Substitutions in an antibody Fv against acetone carboxylase

The target is acetone carboxylase from Actinomycetota, possibly a single domain of it: MSGDRGTDAVLCSAKGCRAPARWALVWNNPKLHTPDREKVWTACDEHREQLAHHLAVRSFLRRVDPLA

The starting Fv, with VH and VL each numbered sequentially: VH: QVQLQQSGPRLVRPSQTLSLTCAISGDSITSFVNLWSWIRQSPSRGLEWLGRTYYYSKFYNDYAVSVKSRITVNPDTSRNQFTLQLNSVTPEDTALYYCARLNMLSNPQAFDYWGQGTLVTVSS VL: QSALTQPASVSGSPGQSITISCTGTSSDIGVYGHVTWYQQHPDKAPKVLLYYVNKRPSGVSSRFSGSKSGNTASLTISGLQAEDQADYHCSSTLDGGRHVFGGGTKLTVL

This is the structural model for those sequences.
Amino acid sequence: MSGDRGTDAVLCSAKGCRAPARWALVWNNPKLHTPDREKVWTACDEHREQLAHHLAVRSFLRRVDPLA
Amino acid sequence: QVQLQQSGPRLVRPSQTLSLTCAISGDSITSFVNLWSWIRQSPSRGLEWLGRTYYYSKFYNDYAVSVKSRITVNPDTSRNQFTLQLNSVTPEDTALYYCARLNMLSNPQAFDYWGQGTLVTVSS
Amino acid sequence: QSALTQPASVSGSPGQSITISCTGTSSDIGVYGHVTWYQQHPDKAPKVLLYYVNKRPSGVSSRFSGSKSGNTASLTISGLQAEDQADYHCSSTLDGGRHVFGGGTKLTVL
Repeated sequence: MSGDRGTDAVLCSAKGCRAPARWALVWNNPKLHTPDREKVWTACDEHREQLAHHLAVRSFLRRVDPLA
Repeated sequence: QVQLQQSGPRLVRPSQTLSLTCAISGDSITSFVNLWSWIRQSPSRGLEWLGRTYYYSKFYNDYAVSVKSRITVNPDTSRNQFTLQLNSVTPEDTALYYCARLNMLSNPQAFDYWGQGTLVTVSS
Repeated sequence: QSALTQPASVSGSPGQSITISCTGTSSDIGVYGHVTWYQQHPDKAPKVLLYYVNKRPSGVSSRFSGSKSGNTASLTISGLQAEDQADYHCSSTLDGGRHVFGGGTKLTVL
């Protein structure tokens, strides 16, 4: 019974958050990843700014995309 | 519209402290998505990032190694502004000084709004 | 104290393509891929042309394109126009959120 998108919905990556994610924060840690590697944190509207902040101050954040 | 308006003296004597202010309108210095920087420009060195302030529960600062011993960037939430303080200046600190914003949601590695620039001359 | 190397000047005629190089090290451009290009007209603040090597902000002409190979990034301006005469700066990020710039390139449109 796989494929239930409602129960498999991507959730916000903030600790303890159960809201559906609406944003992809695409990032890379140059000390751990090759330049072509793209890591993703997911965020709801309420946590988008906070999660982006954590990545950006370390120079890890590449872009913020809306989830399709 | 976001606008950064600079102010401060344009002539500073050697050994004194250079002090400049950047007033922010159309945005908040406590926004989680903005990093607020000072950048200077001279013919001999081009553009040079000096340091930044940003807010996450409290204010944090990061400084370029070349000026770390002399620089302070001070945020002021009540006036929605931030200042550059550069101590013990020499003629080598003569430059056009800019404040600039980096918005991590729109252009995560780029400064999208800049102040008008303040040419500071360090001379007797 | 530029950490990135750019040619001091380049020139081209209207309609031509020109390329400006920005060479760093394996500790910045070579590792990060975080390359930003700025255009600066006289008496104006720099304006973002490209970030993340080749991404254009809204409103920037498709005549501006970027690439990176190893420790060298390149800005290409196609269909050169008189208003392209300006200074061009590259930048990269360092660990801990710091920024470094190239020395700048003056483009003359002949």

Nothing here is measured: the structures are predicted, and each effect comes from comparing computed interfaces.

Q: Trial 1 makes VH M104→Q in CDR-H3. What is the predicted effect?

A: It is negative, so the starting design remains the parent sequence, the best so far and the basis for the next trial. VH M104 lies against A52, H53 and A56 on a target helix, whereas the glutamine variant cannot be placed reliably. A polar amide probably suits this small, largely nonpolar patch poorly.

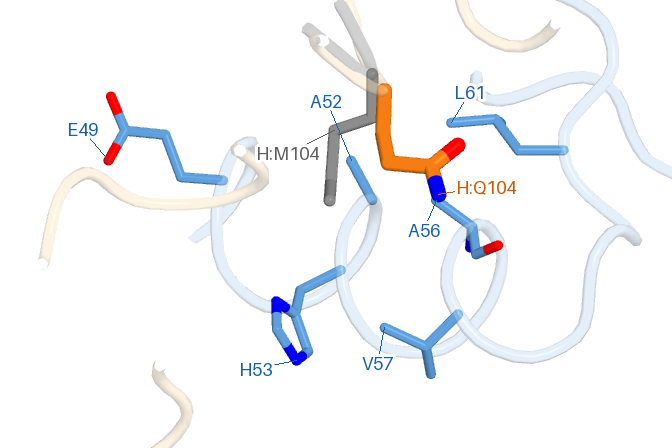
VH M104→Q overlaid on the parent pose near target A52, H53 and A56, with the old side chain gray, the new one orange and target residues blue. Dashes in these pictures mark polar contacts in a single prediction; the description keeps to bonds found in a majority of the models.

Q: How does VH Y56→Q + VL G97→Y, in CDR-H2 and CDR-L3, fare in trial 2?

A: The pair is predicted to be harmful and is dropped. VH Y56 rests on target Q50, H53 and H54 and hydrogen-bonds to Q50 and H54, while the backbone of VL G97 bonds to target S59. The variant has no dependable modelled position. Losing the aromatic ring or crowding the glycine site could each be responsible.

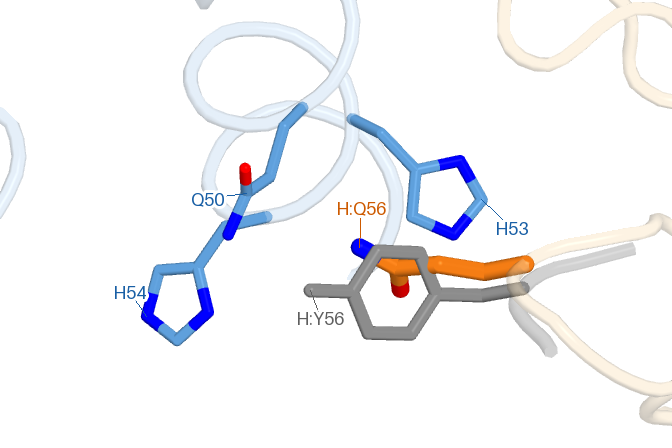
VH Y56→Q beside target Q50, H53 and H54.

Q: Trial 3 combines VH R52→L + VL G30→Y, in CDR-H2 and CDR-L1. What follows?

A: The predicted effect is negative, and the parent sequence stands. VH R52 donates a hydrogen bond to the backbone of target V57, which a leucine side chain cannot do. VL G30 only grazes target P35. With the variant's placement uncertain, neither substitution can be singled out.

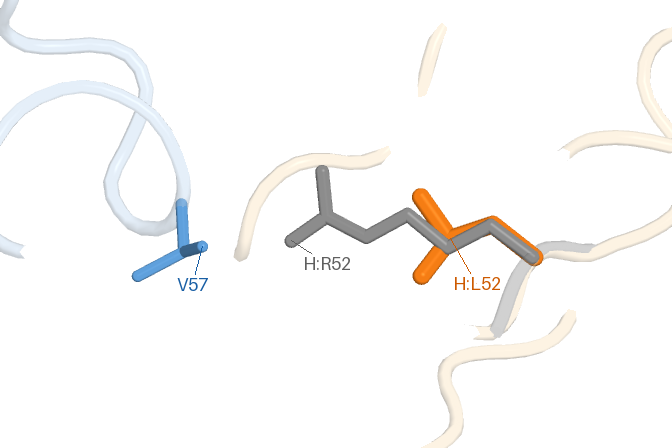
VH R52→L overlaid on the parent pose near target V57.

Q: What does VH F32→T in CDR-H1 do in trial 4?

A: It is predicted to be beneficial and enters the parent sequence. Phenylalanine leans on target E49, whereas threonine hydrogen-bonds to it, and both bond through their backbone to target H53. Elsewhere, VL Y52 gains a hydrogen bond to target R63, and VH Y56 loses its packing against target H54. A polar side chain plausibly makes a better neighbour for the glutamate than a phenyl ring does.

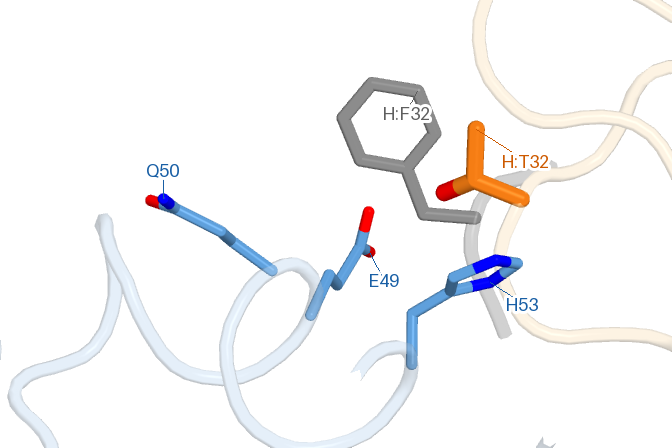
VH F32→T with target E49, Q50 and H53.

Q: Trial 5 puts aromatic residues into CDR-H2 and CDR-H3 with VH R52→F + VH Q109→W. What is the outcome?

A: The combination is predicted to be strongly deleterious and is not kept. VH R52 and VH Q109 hydrogen-bond to the target backbone at V57 and L61, respectively. No trustworthy arrangement emerges for the variant, but bulky rings may both remove those bonds and fit badly so near the target's main chain.

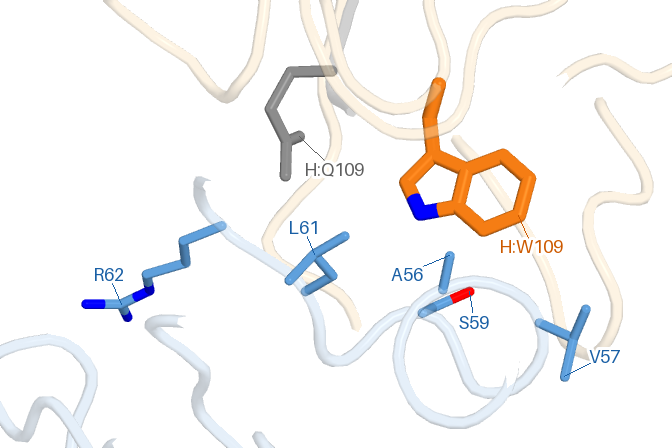
VH Q109→W near target S59, L61 and R62.

Q: In trial 6, how does CDR-H3 respond to VH L105→Q?

A: The predicted effect is strongly negative, so leucine stays. VH L105 sits against target R48, and with glutamine the complex is no longer modelled with confidence. Arginine has a nonpolar stretch below its charged tip, and the result suggests that hydrophobic packing matters greatly here.

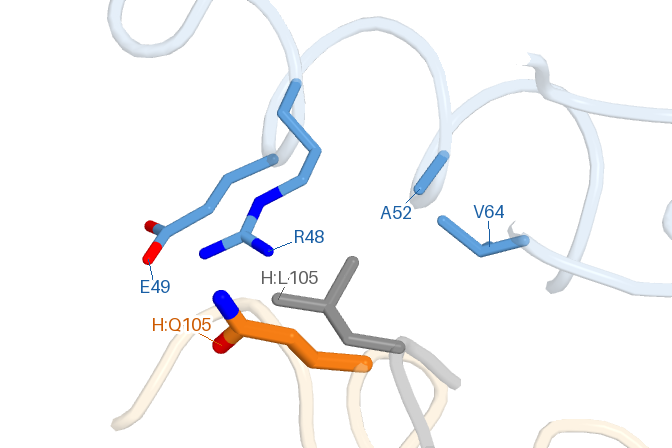
VH L105→Q overlaid on the parent pose among target R48, E49, A52 and V64.

Q: Trial 7 introduces VH T32→H + VL Y52→H, in CDR-H1 and CDR-L2. How does it compare with the parent sequence?

A: It is predicted to be neutral and is not carried forward. VH H32 keeps the backbone bond to target H53 but lacks threonine's bond to target E49. VL H52 still touches target R62, while giving up tyrosine's hydrogen bonds to target E38 and R63 and its packing against R63. VL L94 also loses its backbone bond to target S59. The contacts do not explain why these losses cost so little.

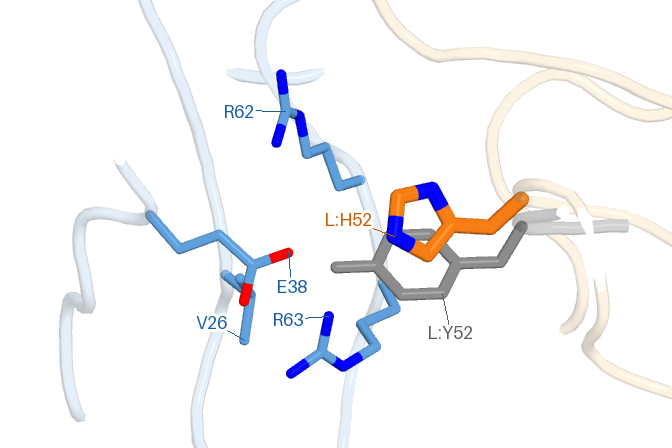
VL Y52→H beside target E38, R62 and R63.

Q: Trial 8 removes a methyl group in CDR-H1 through VH T32→S. What happens?

A: The substitution is predicted to be harmless but brings no gain, so threonine remains. Serine preserves the backbone bond to target H53 without bonding to target E49, and VL Y32 loses a backbone bond to target R62. The hydrogen bond to E49 thus looks dispensable, and the benefit in trial 4 may owe more to removing phenylalanine.

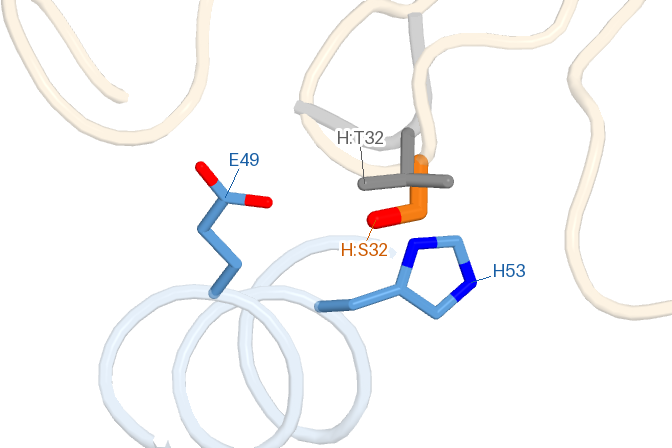
VH T32→S with target E49 and H53.

Q: What comes of VH Y56→L + VH Q109→I, in CDR-H2 and CDR-H3, in trial 9?

A: The pair is predicted to be deleterious and is set aside. In the parent sequence, VH Y56 lies against target H53 and VH Q109 bonds to the backbone of target L61. The aliphatic replacements offer neither a ring nor a hydrogen-bonding group, though the variant's position is too uncertain to show which matters.

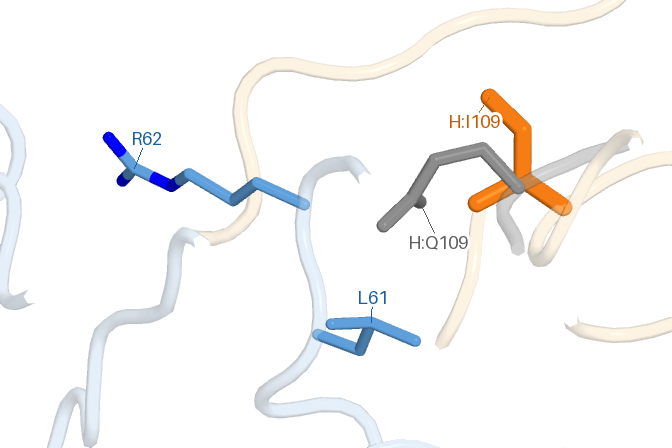
VH Q109→I next to target L61 and R62.

Q: Trial 10 places an acid in CDR-L2 with VL Y52→E. Which way does the prediction go?

A: The predicted effect is positive, and VL E52 joins the parent sequence. Tyrosine hydrogen-bonds to target E38 and R63 and rests against R62 and R63. Glutamate stays against R63 and forms a salt bridge with it. That pairing appears to outweigh both the nearby like charge of target E38 and the loss of the bond from VH Q109 to the backbone of target L61.

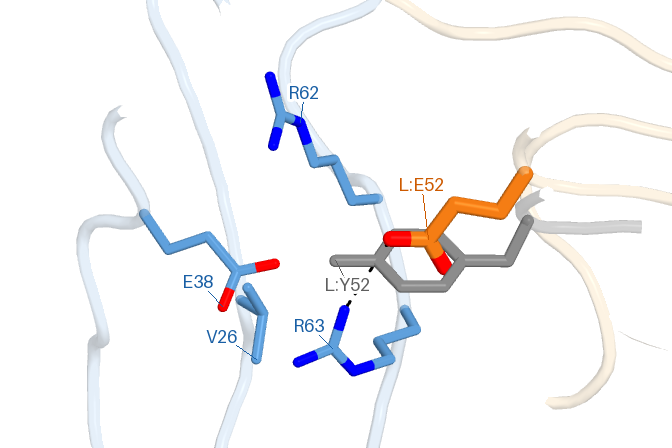
VL Y52→E beside target E38, R62 and R63.

Q: Trial 11 makes VH Y56→A + VL G96→S, in CDR-H2 and CDR-L3. What is the result?

A: Together they are predicted to be harmful, and neither is kept. VH A56 still meets target H53. VL G96 brushes target V57, R58 and S59, and serine brushes only V57 and S59. These small differences explain little, although alanine presumably covers less of the helix than tyrosine does.

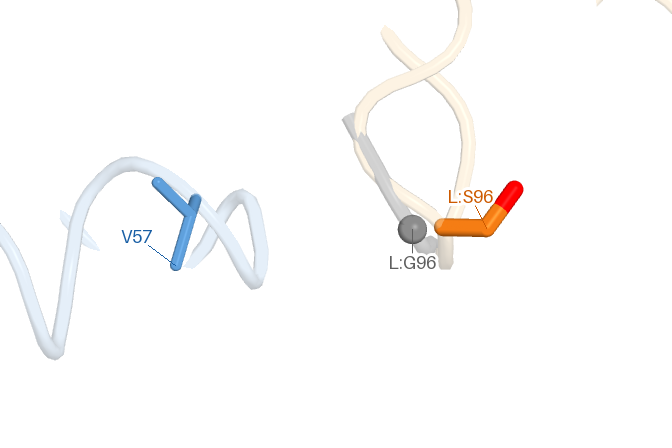
VL G96→S near target V57.

Q: Trial 12 places an acid in CDR-H3 with VH L105→D. How does it fare?

A: It is predicted to be very harmful, leaving the parent sequence unchanged. Leucine's neighbour, target R48, could in principle pair with aspartate, yet the variant finds no reliable position. As with glutamine, the likely problem is the loss of nonpolar surface, compounded here by the cost of stripping water from a charge.

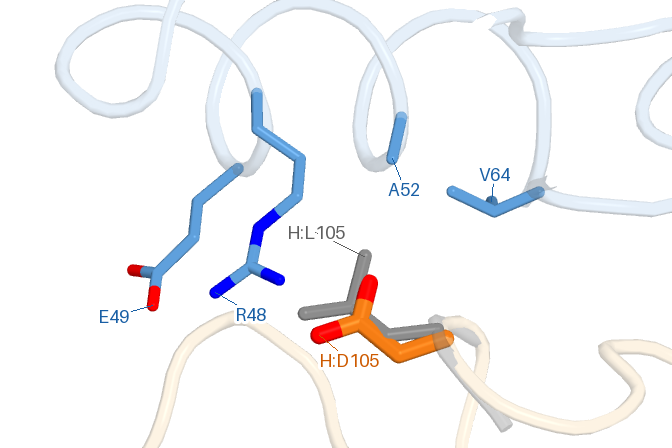
VH L105→D overlaid on the parent pose among target R48, E49, A52 and V64.

Q: What is the effect of VH M104→I + VL V31→G, in CDR-H3 and CDR-L1, in trial 13?

A: The pair is predicted to be helpful, and both substitutions are carried forward. VH I104 keeps methionine's contact with target A52 and A56 but not with H53. VL V31 presses on target P30, whereas glycine only skims target N28, P30 and P35. A stiffer, β-branched hydrophobe may fit the alanine patch better, but the trial does not separate the two changes.

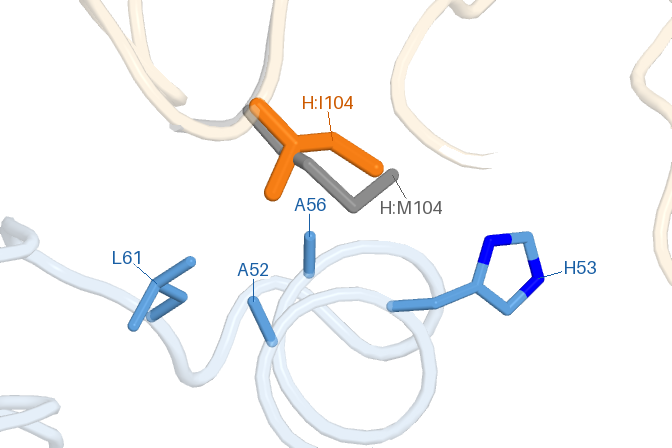
VH M104→I with target A52, H53, A56 and L61.

Q: Trial 14 alters the same positions with VH I104→V + VL G31→N. What does that bring?

A: The predicted effect is positive, making this variant the parent sequence. Valine, like isoleucine, covers target A52 and A56, and VL N31 makes only glancing contact with target P30 and P35. VL K55 now lies against target R63. Meanwhile, VH T32 loses its bond to target E49, and VL Y32 loses its packing against target S59 and its backbone bond to target R62. These shifts give no clear cause for the gain, and neither substitution can be credited alone.

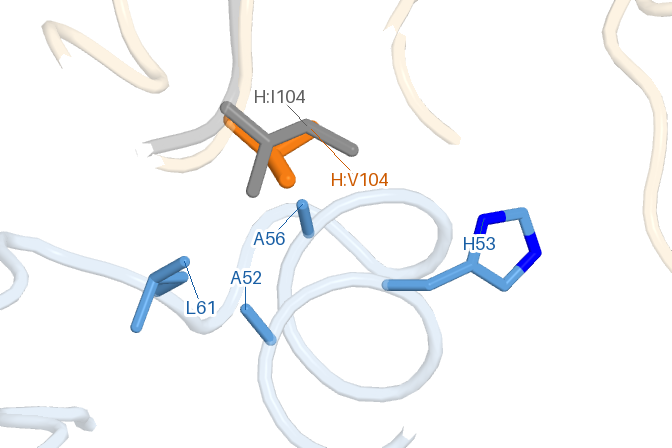
VH I104→V with target A52, H53, A56 and L61.

Q: Trial 15 changes neighbouring CDR-H3 residues, VH V104→L + VH L105→M. What is predicted?

A: The predicted effect is strongly negative, and the pair is discarded. VH L104 meets target H53 and A56 instead of A52 and A56, while VH M105 reaches beyond target R48 to E49 and V64. VH T32 regains its bond to target E49 but loses its backbone bond to H53. VH R52 loses its bond to target V57, and VH Y56 its packing against target H54. The longer side chains may push the neighbouring loops out of place.

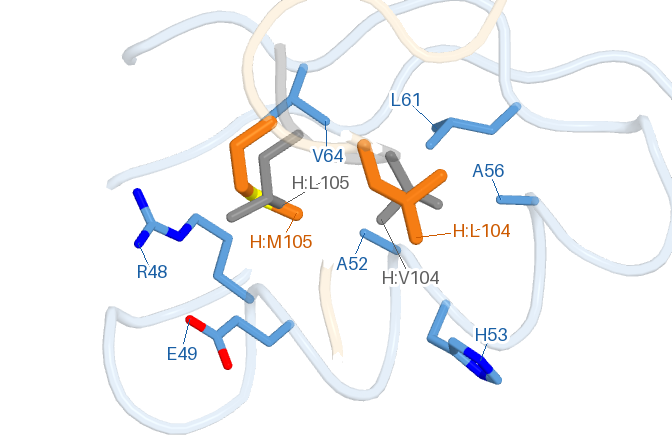
VH V104→L + VH L105→M among target R48, E49, A52, H53, A56 and V64.

Q: In trial 16, what does VH Y56→L in CDR-H2 do on its own?

A: It is predicted to be deleterious, so tyrosine is retained. In the current parent sequence the ring spans target H53 and H54, whereas leucine reaches only H53. A new contact between VL H34 and target S59 evidently does not compensate. This isolated change suggests that the histidines favor a broad aromatic partner, consistent with trials 2, 9 and 11.

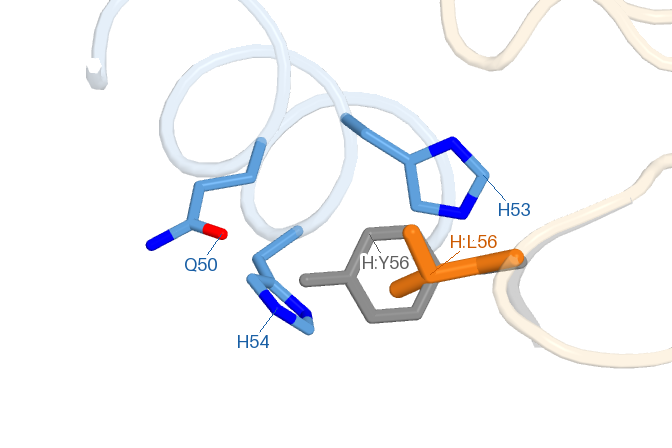
VH Y56→L beside target Q50, H53 and H54.

Q: How does VH T32→H in CDR-H1 fare on its own in trial 17?

A: It is predicted to be neutral, and the parent sequence keeps threonine. Both residues bond through their backbone to target H53, although VH Y56 slips off target H54 in the variant. A main-chain contact would explain why several polar side chains serve about equally. The result also suggests that the value of VH Y56 goes beyond touching target H54.

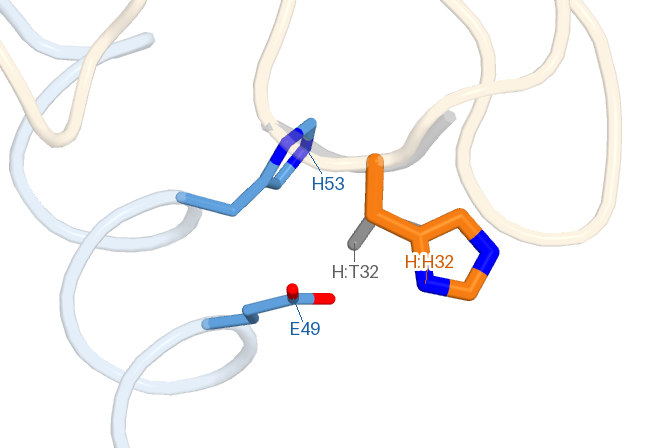
VH T32→H with target E49 and H53.

The best design overall comes from trial 14 and is predicted to be far better than the start. It carries VH F32→T + VH M104→V + VL V31→N + VL Y52→E, and its interface is modelled with confidence.

Its sequence is: VH: QVQLQQSGPRLVRPSQTLSLTCAISGDSITSTVNLWSWIRQSPSRGLEWLGRTYYYSKFYNDYAVSVKSRITVNPDTSRNQFTLQLNSVTPEDTALYYCARLNVLSNPQAFDYWGQGTLVTVSS VL: QSALTQPASVSGSPGQSITISCTGTSSDIGNYGHVTWYQQHPDKAPKVLLYEVNKRPSGVSSRFSGSKSGNTASLTISGLQAEDQADYHCSSTLDGGRHVFGGGTKLTVL

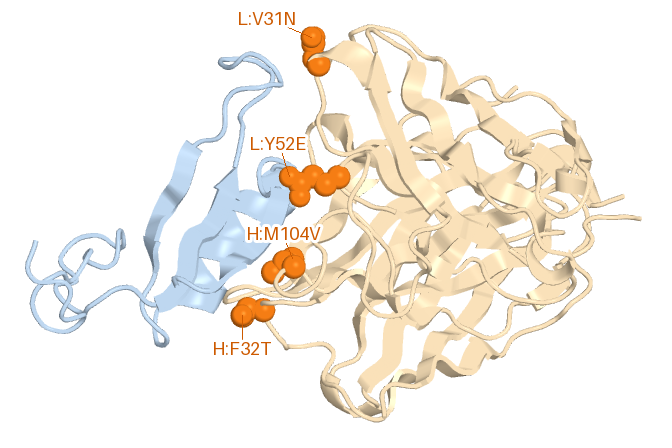
The whole final complex, with the target pale blue, the binder pale orange and the side chains that differ from the start as orange spheres.

Against this target, the predictions favor a close nonpolar fit between CDR-H3 and the helix running from R48 to R58. Leucine is preferred at VH 105, against target R48. A compact β-branched residue such as valine appears to suit VH 104, over target A52 and A56, although that evidence comes from paired substitutions. Along the same helix, the favored design keeps VH Y56 on target H53 and H54 and VH R52 bonded to the backbone of target V57. VH 32 bonds through its own backbone and accepts threonine, serine or histidine.

Beyond the helix, the predictions favor glutamate at VL 52, paired with target R63. They also support keeping VH Q109, which in the final model bonds to the backbone of target R62, though it and VH R52 are only ever changed in pairs. That model also has VH Y54 against target H53 and V57, VH P108 along target L61 to R63, a salt bridge from VL D95 to target K31, and backbone bonds from VL L94 and G97 to target S59. No trial isolates these residues.

The predictions argue against glutamine at VH 104, glutamine or aspartate at VH 105, and lengthening both side chains together. They also disfavor phenylalanine at VH 32, removing the ring at VH 56, and hydrophobic replacements for the side chains that hydrogen-bond to the target's backbone.